# Fitting a minibinder to a Chloroflexota amidohydrolase family protein

A surface that mixes exposed hydrophobic side chains with charged groups and open backbone poses a chemical problem: covering the greasy parts also takes water away from their polar neighbours. This minibinder faced such a site on a nicotinamide-nucleotide amidohydrolase family protein from Chloroflexota.

Target sequence: MNTTPLLEQYVGERLRVNGMTLALAESCTGGLVAKRLTDVPGSSNYLIGGMVAYDNTVKCQFLGVREETLTEHGAVSETVAQQMARGARVMFGTDLAVSITGIAGPGGGSADKPIGLTFVGLNALTGTWVRRFEFAGSRAEVRQAASDAALQIVLDYLDGNL

Starting binder: QDEEEEKREELREKIKAVSEKFREAIEEMDALKGDEDWKDYLEQQAFFLEFAPGFSAKFLERFLKRREKDLAILRRIVAEARAEKARQ

In silico complex, binder last:
Amino acid sequence: MNTTPLLEQYVGERLRVNGMTLALAESCTGGLVAKRLTDVPGSSNYLIGGMVAYDNTVKCQFLGVREETLTEHGAVSETVAQQMARGARVMFGTDLAVSITGIAGPGGGSADKPIGLTFVGLNALTGTWVRRFEFAGSRAEVRQAASDAALQIVLDYLDGNL
Amino acid sequence: QDEEEEKREELREKIKAVSEKFREAIEEMDALKGDEDWKDYLEQQAFFLEFAPGFSAKFLERFLKRREKDLAILRRIVAEARAEKARQ
């Protein structure tokens, strides 16, 4: 019957078995990670909530991203991904939080920050991990790949591979 | 109601008390290991406290439980770090 579970199904099962809760801070993915997780029945047991922090003022006001960090590093940066994930974990009171900030295209890239550049952060009590990607493809393909990476970093944490 | 607001205020006071103990544990961890990630956590915790007055009692209860679990974990980590340093 079911031969290969979806990534969000694996994430949900691991969170449930570990008794852990998750919050999200999405930017370029626009809620896609939350949508994928909520497609799994019973996800309300581990997904507490999330924020689509699309505008920089939302990142500052609701996730505690510092204005100086945005000025110095830009919204698509390792440091902003760290601050977004910490802000989400603290604000929602969860065991874990994932952040995603990136350039989905077709515009918005530069020499230093090409289209497809994405940072995915994970924050737990004991640490913060950020992964950097340069995804290829259309806007939709970049957003899909970014959501895959967000789900994968949760699994890697839970499996002890961070 | 007055009972709901009294419950929220009680929970806010408990969160402040646990957060102070958490801050103390982080400061001890920093003294033992110099871990900047723990310092950044203090900044985010202070940020949360600015918004806490507006949260429902149910949300505050869940947050308090999360903080109590975090404190217990952090205290074990601090105890391990203290024991490790004593063996040097």
């Amino acid at each position: 019957m079911n031969t290969t579970p979806l990534l969000e199904q694996y994430v949900g099962e691991r969170l449930r078995v570990n008794g852990m809760t998750l919050a999200l801070a999405e930017s370029c993915t626009g809620g896609l990670v939350a949508k994928r997780l909520t497609d799994v029945p019973g996800s309300s047991n581990y997904l507490i909530g999330g924020m689509v922090a699309y505008d920089n003022t939302v990142k500052c006001q609701f996730l505690g991203v510092r204005e100086e960090t945005l000025t110095e590093h830009g919204a698509v940066s390792e440091t902003v991904a760290q601050q977004m994930a910490r802000g989400a974990r603290v604000m929602f009171g969860t065991d874990l939080a994932v952040s995603i900030t990136g350039i989905a295209g077709p515009g918005g890239g530069s020499a230093d920050k090409p289209i497809g550049l994405t940072f995915v952060g994970l924050n737990a009590l004991t640490g913060t991990w950020v992964r950097r990607f340069e995804f290829a493809g259309s806007r939709a393909e970049v957003r899909q790949a970014a959501s895959d990476a967000a789900l994968q970093i949760v699994l890697d944490y839970l499996d002890g591979n961070l | 109601q007055d009972e709901e607001e009294e419950k929220r205020e009680e929970l806010r006071e408990k969160i402040k008390a646990v957060s102070e103990k958490f801050r103390e544990a982080i400061e001890e961890m920093d003294a033992l290991k110099g871990d900047e990630d723990w310092k950044d956590y203090l900044e985010q915790q202070a940020f949360f406290l600015e918004f806490a007055p507006g949260f429902s009692a149910k949300f505050l209860e869940r947050f308090l439980k999360r903080r109590e679990k975090d404190l217990a974990i952090l205290r074990r980590i601090v105890a391990e770090a203290r024991a490790e340093k004593a063996r040097q």

All structures and binding effects described here were computed, and only experiments could confirm them. Each trial was compared with the parent sequence, the best design up to that point.

## The charged rim and its neighbours

Trial 1 made E43->D + D70->M. Binder E43 had formed a salt bridge with target R66, while binder D70 had paired with target R89 and touched L125. Predicted affinity fell. No reliable pose emerged, but shortening one acid and removing the other may have disrupted their ion pairs.

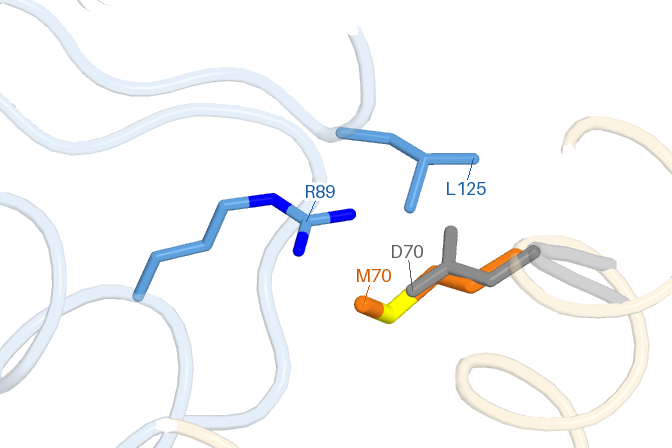
D70->M overlaid on the parent's pose near target R89 and L125, with the old side chain gray, the new one orange and target residues blue. These views use one predicted model apiece and draw its polar contacts as dashes; only those that persist from model to model count as bonds in the text.

Trial 2, R66->E, reversed the charge of a binder arginine that lay against target G93, T94 and D95, pairing with D95 but sitting near the positive R89. It was predicted to impair binding. The complex could not be modelled confidently, though repulsion from target D95 was a plausible cause.

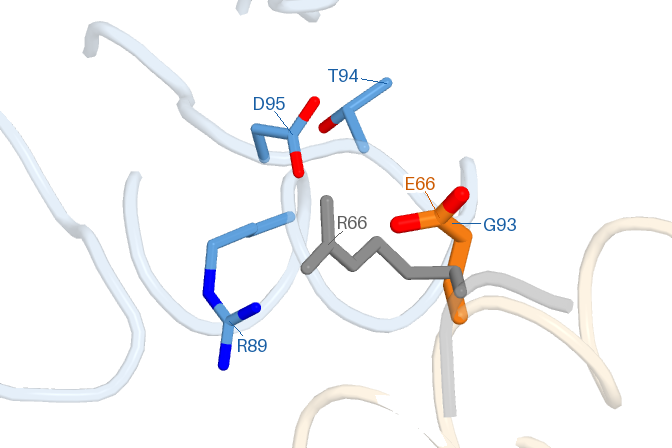
Binder R66->E beside target R89, G93, T94 and D95.

In trial 3, Q44->V + I73->L replaced residues resting on target R86 and V90, and on L125, respectively. Predicted affinity held about level, and the parent sequence stayed. Both new side chains kept the same partners, which probably explained the tolerance.

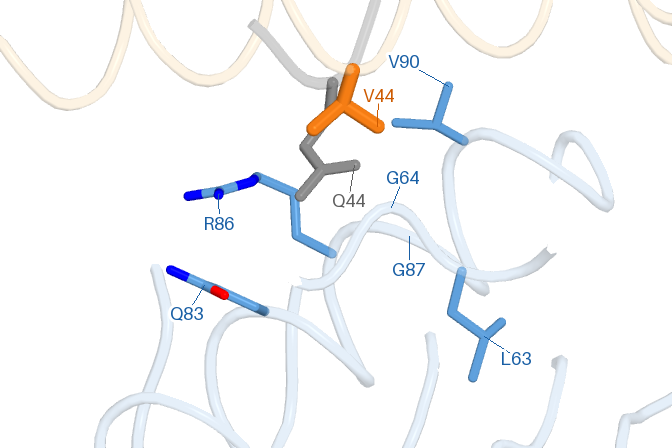
Q44->V near target R86, G87 and V90.

Trial 4 combined F48->Y + R62->G + D70->N, at positions that had contacted target M91, I48, and R89 with L125, respectively. Predicted affinity dropped. With no trustworthy pose, the added hydroxyl, the helix-loosening glycine and the lost charge all remained possible causes.

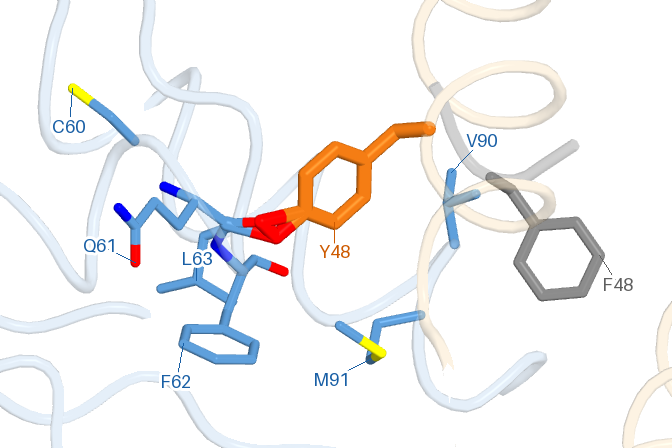
F48->Y near target F62, V90 and M91.

Trial 5 tested W38->F + Q44->M. The tryptophan had covered target L125 and T126, and the glutamine R86 and V90. Predicted binding was essentially unchanged, so neither was kept. Phenylalanine lost target T126 while methionine added G64 and G87, changes that were perhaps minor or offsetting.

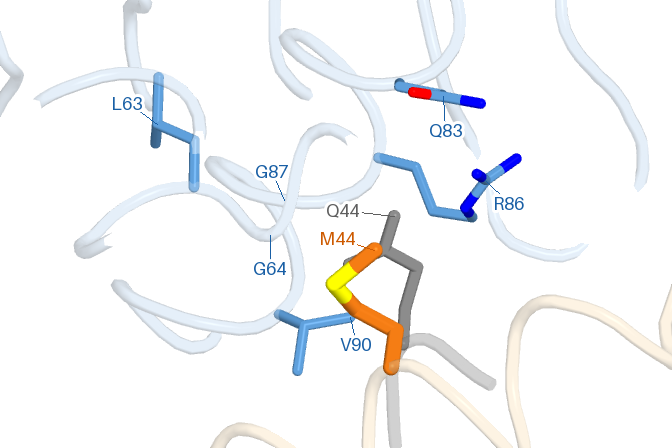
Q44->M among target G64, R86, G87 and V90.

Trial 6, R67->W, replaced a binder arginine lying close to target R89. It was predicted to improve binding and entered the parent sequence. The tryptophan only grazed target V90, so relief of charge repulsion seemed likelier than burial of the ring. Elsewhere, binder Q44 gained contact with target G87 and a hydrogen bond to the L63 backbone, and binder F63 settled onto target M91.

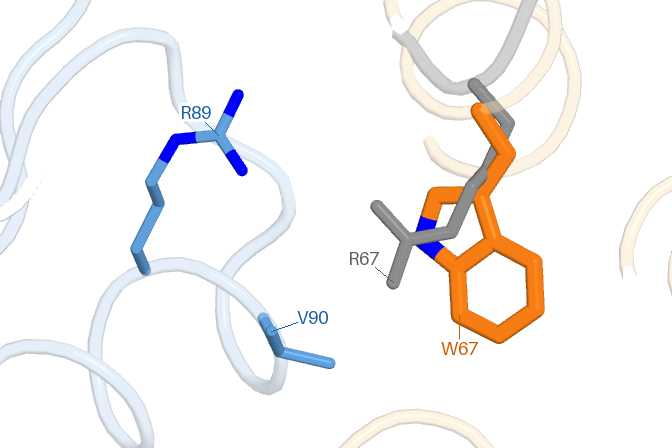
R67->W beside target R89 and V90.

## The hydrophobic centre and the target's L125 loop

Trial 7 made Q45->R + F47->W + I77->L. Binder F47 had rested on target F62, G64 and M91, whereas Q45 and I77 had merely brushed target V90 and T126. Predicted affinity declined. The larger ring reached target L63, but the new arginine sat near target R89, and binder Q44 lost its backbone hydrogen bond and some packing. Either cost could have outweighed the gain.

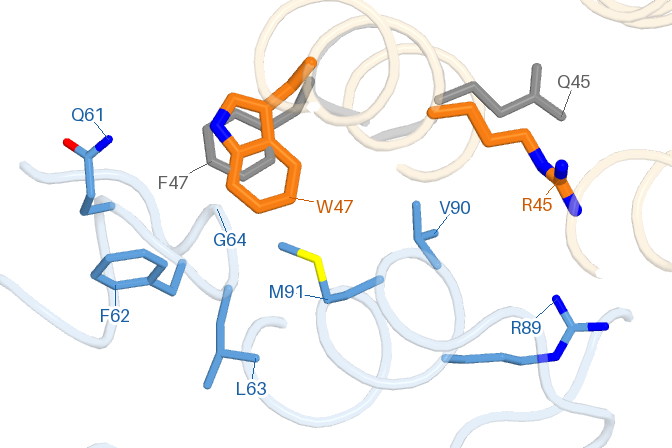
F47->W and Q45->R with target F62, L63, R89 and M91.

In trial 8, W38->V + I73->F changed residues that both touched target L125. The pair was predicted to impair binding. Although phenylalanine extended to target T126, valine made no lasting contact, and binder Y41, F47 and F51 each lost packing. Valine may have been too short, or the new ring may have shifted the binder.

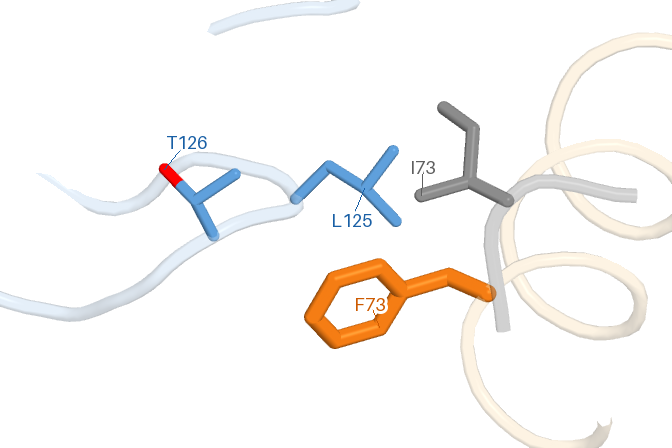
I73->F against target L125 and T126.

Trial 9 introduced D37->H + D40->E. Binder D37 had lacked a stable partner, while D40 had formed a salt bridge with target R86. Predicted affinity rose, and both were carried forward. Histidine hydrogen-bonded to the target's L125 backbone and lay against T126 and G127, while glutamate preserved the bridge. The new hold on the loop was the likelier contributor, though neither substitution was tested alone.

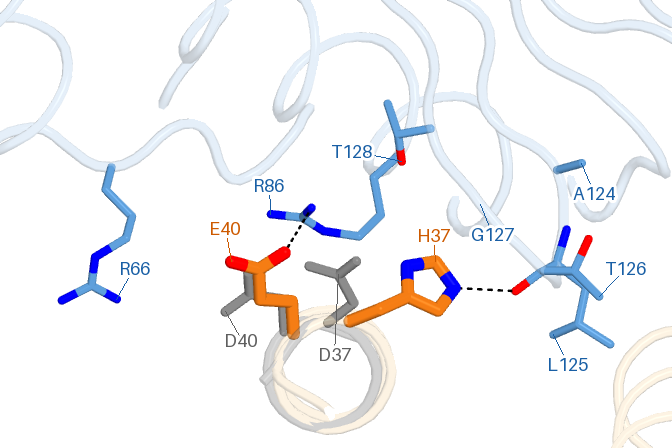
D37->H and D40->E near target R86, L125, T126 and G127.

Trial 10 paired K33->T + W38->F. The lysine had no regular contact, and the tryptophan now touched target L125 and T126. Predicted affinity scarcely moved, leaving the parent sequence in place. Threonine found no partner, and phenylalanine retained target L125, suggesting again that a smaller aromatic ring sufficed.

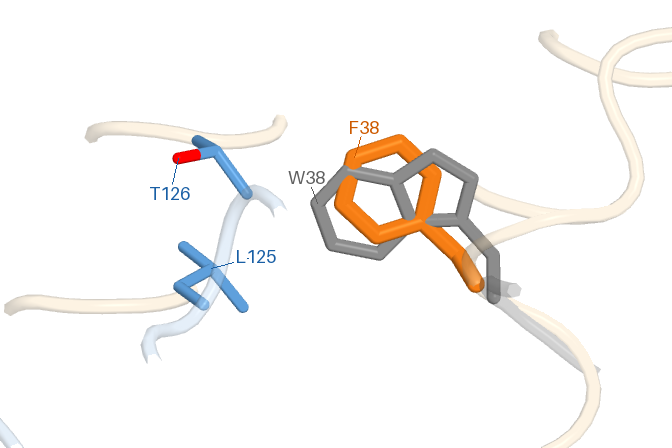
W38->F beside target L125 and T126.

## The target helix bearing R86, R89 and V90

Trial 11 tested Q44->V alone, where the glutamine now touched target R86, G87 and V90 and hydrogen-bonded to the L63 backbone. Predicted affinity fell. Valine kept only R86 and V90. The parent in trial 3 had lacked that hydrogen bond and the G87 contact, so the same substitution probably had more to lose here.

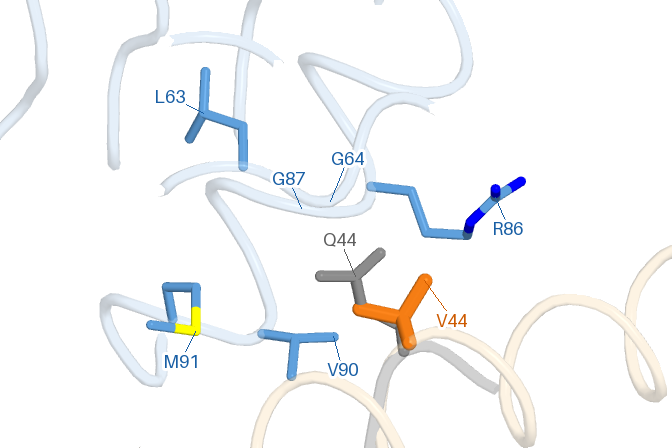
Q44->V with target L63, R86, G87 and V90.

Trial 12 combined Y41->G + F51->W + D70->I. The tyrosine had covered target V90 and L125, the phenylalanine had touched M91, and the aspartate had paired with R89 beside L125. The set was predicted to impair binding severely. No dependable pose was found, so a destabilized helix, crowding and a lost salt bridge were only candidate explanations.

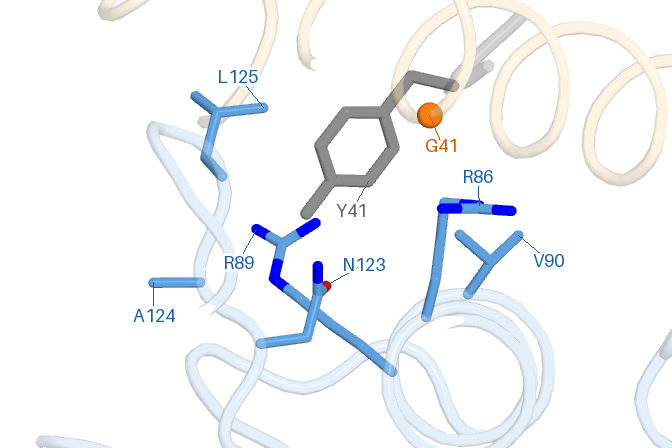
Y41->G overlaid on the parent's pose near target R86, R89, V90 and L125.

Trial 13 made E36->Q + Y41->E. Binder E36 had no persistent contact, and Y41 still lay on target V90 and L125. Predicted affinity rose sharply, and both joined the parent sequence. The new glutamate bridged target R86 and R89 while still touching L125, and binder H37 gained hydrogen bonds to target R86. Since binder Q36 remained unengaged, placing an acid between the arginines was the most plausible reason, although its effect was not isolated.

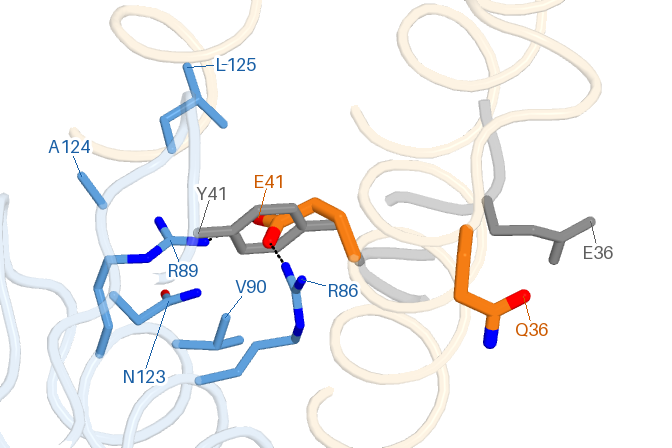
Y41->E and E36->Q, with target R86, R89, V90 and L125.

## The target's M91 patch and adjoining backbone

In trial 14, F47->Q + R66->N replaced the ring lying on target F62, L63, G64 and M91 and the binder arginine that followed target G93 to D95. Predicted affinity fell steeply. Glutamine only skimmed the surface, asparagine kept target G93 without the D95 salt bridge, and binder Q44 lost its backbone hydrogen bond. Both hydrophobic and polar losses probably mattered.

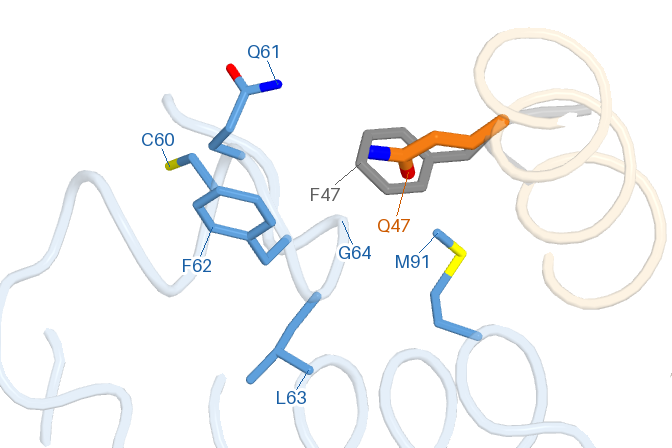
F47->Q near target Q61, F62, G64 and M91.

Trial 15, E40->P + F47->Y, altered that same ring and an acid paired with target R86. It was predicted to impair binding greatly. Tyrosine hydrogen-bonded to the target's C60 and Q61 backbone but left F62, L63 and M91. Proline lost the salt bridge, and binder H37 lost hydrogen bonds to target R86 and L125, perhaps through helix distortion. The new bonds apparently could not repay these losses.

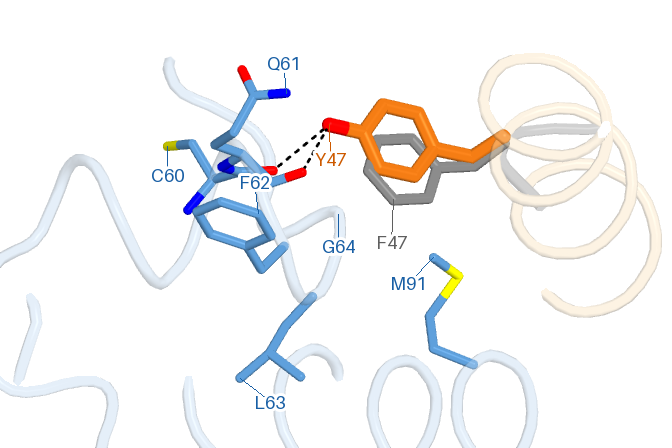
F47->Y near target C60, Q61, F62 and M91.

Trial 16 made H37->L + Q44->T + F48->Y. The histidine had hydrogen-bonded to target R86, L125 and G127, the glutamine to target L63, and the phenylalanine had touched M91. A large fall in predicted affinity followed. Leucine disengaged and threonine lost the backbone bond. Tyrosine bonded to the target's F62 and G87 backbone, but binder F47 lost much of its packing, so damage at both the loop and the patch seemed likely.

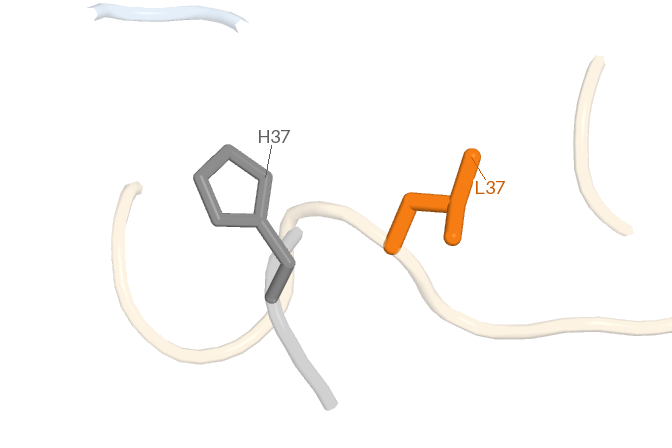
H37->L, with the old binder laid onto the new pose.

Trial 17 combined Q44->M + F59->N + R66->Q. Binder Q44 had contacted target L63, R86, G87 and V90, binder F59 had no steady partner, and binder R66 had paired with target D95. Together they were predicted to improve binding, and all were kept. Methionine gave up the backbone bond but reached target M91, perhaps compensating as the shorter valine and threonine could not. Glutamine hydrogen-bonded to target D95, asparagine remained unengaged, and binder R62 gained a bond to the target's G93 backbone. No single substitution could be credited.

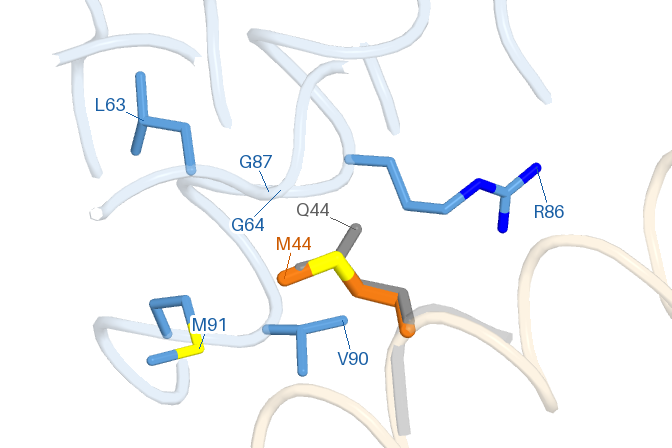
Q44->M among target R86, G87, V90 and M91.

Trial 18 tested F48->L + R62->N. The ring had touched target M91, and the arginine had hydrogen-bonded to the target's F92 and G93 backbone. Predicted affinity fell. Leucine kept M91 and added V90, whereas asparagine lost contact, making the missing backbone bonds a likely but unproven cause.

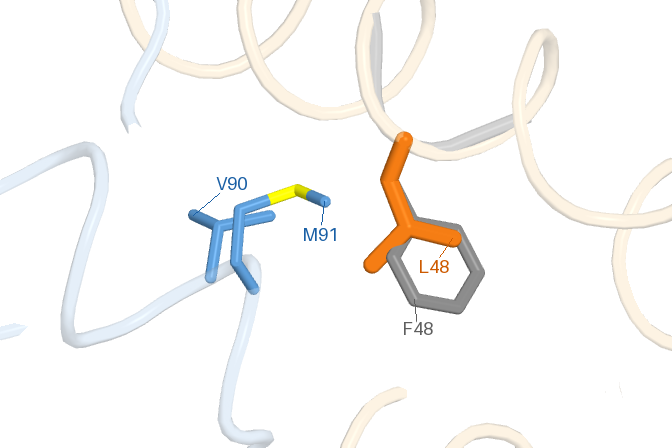
F48->L against target V90 and M91.

## The whole interface

The best design came from trial 17. It carried E36->Q + D37->H + D40->E + Y41->E + Q44->M + F59->N + R66->Q + R67->W, with a confidently modelled interface and predicted affinity far above the start.

Final binder: QDEEEEKREELREKIKAVSEKFREAIEEMDALKGDQHWKEELEMQAFFLEFAPGFSAKNLERFLKQWEKDLAILRRIVAEARAEKARQ

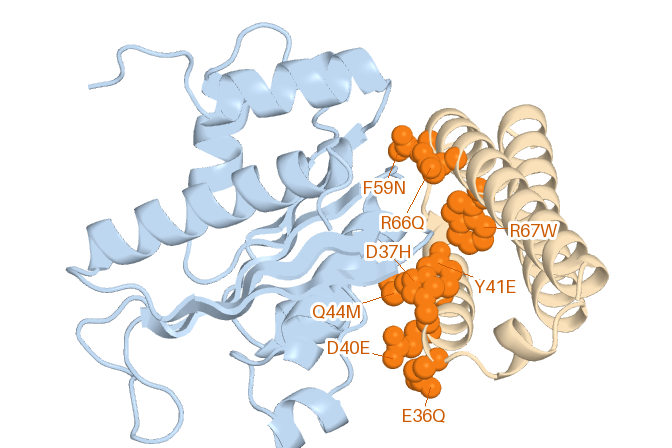
The final complex, with the target pale blue, the binder pale orange and side chains differing from the start as orange spheres.

The predictions favored acids at binder positions 40, 41 and 70, facing target R86 and R89. Around target M91 they favored phenylalanines at 47, 48, 51 and 63, though these were not tested singly, and a long side chain such as methionine or glutamine at 44. The target's L125 loop suited histidine at 37, an aromatic ring at 38 and an aliphatic residue at 73. Its F92 to D95 stretch suited long hydrogen-bond donors at binder 62 and 66.

The predictions disfavored positive charge near target R89 and an acid at binder 66. Judging from combined substitutions, they also argued against glycine or proline in the contacting helices, and against polar groups that traded packing on the M91 patch for new hydrogen bonds.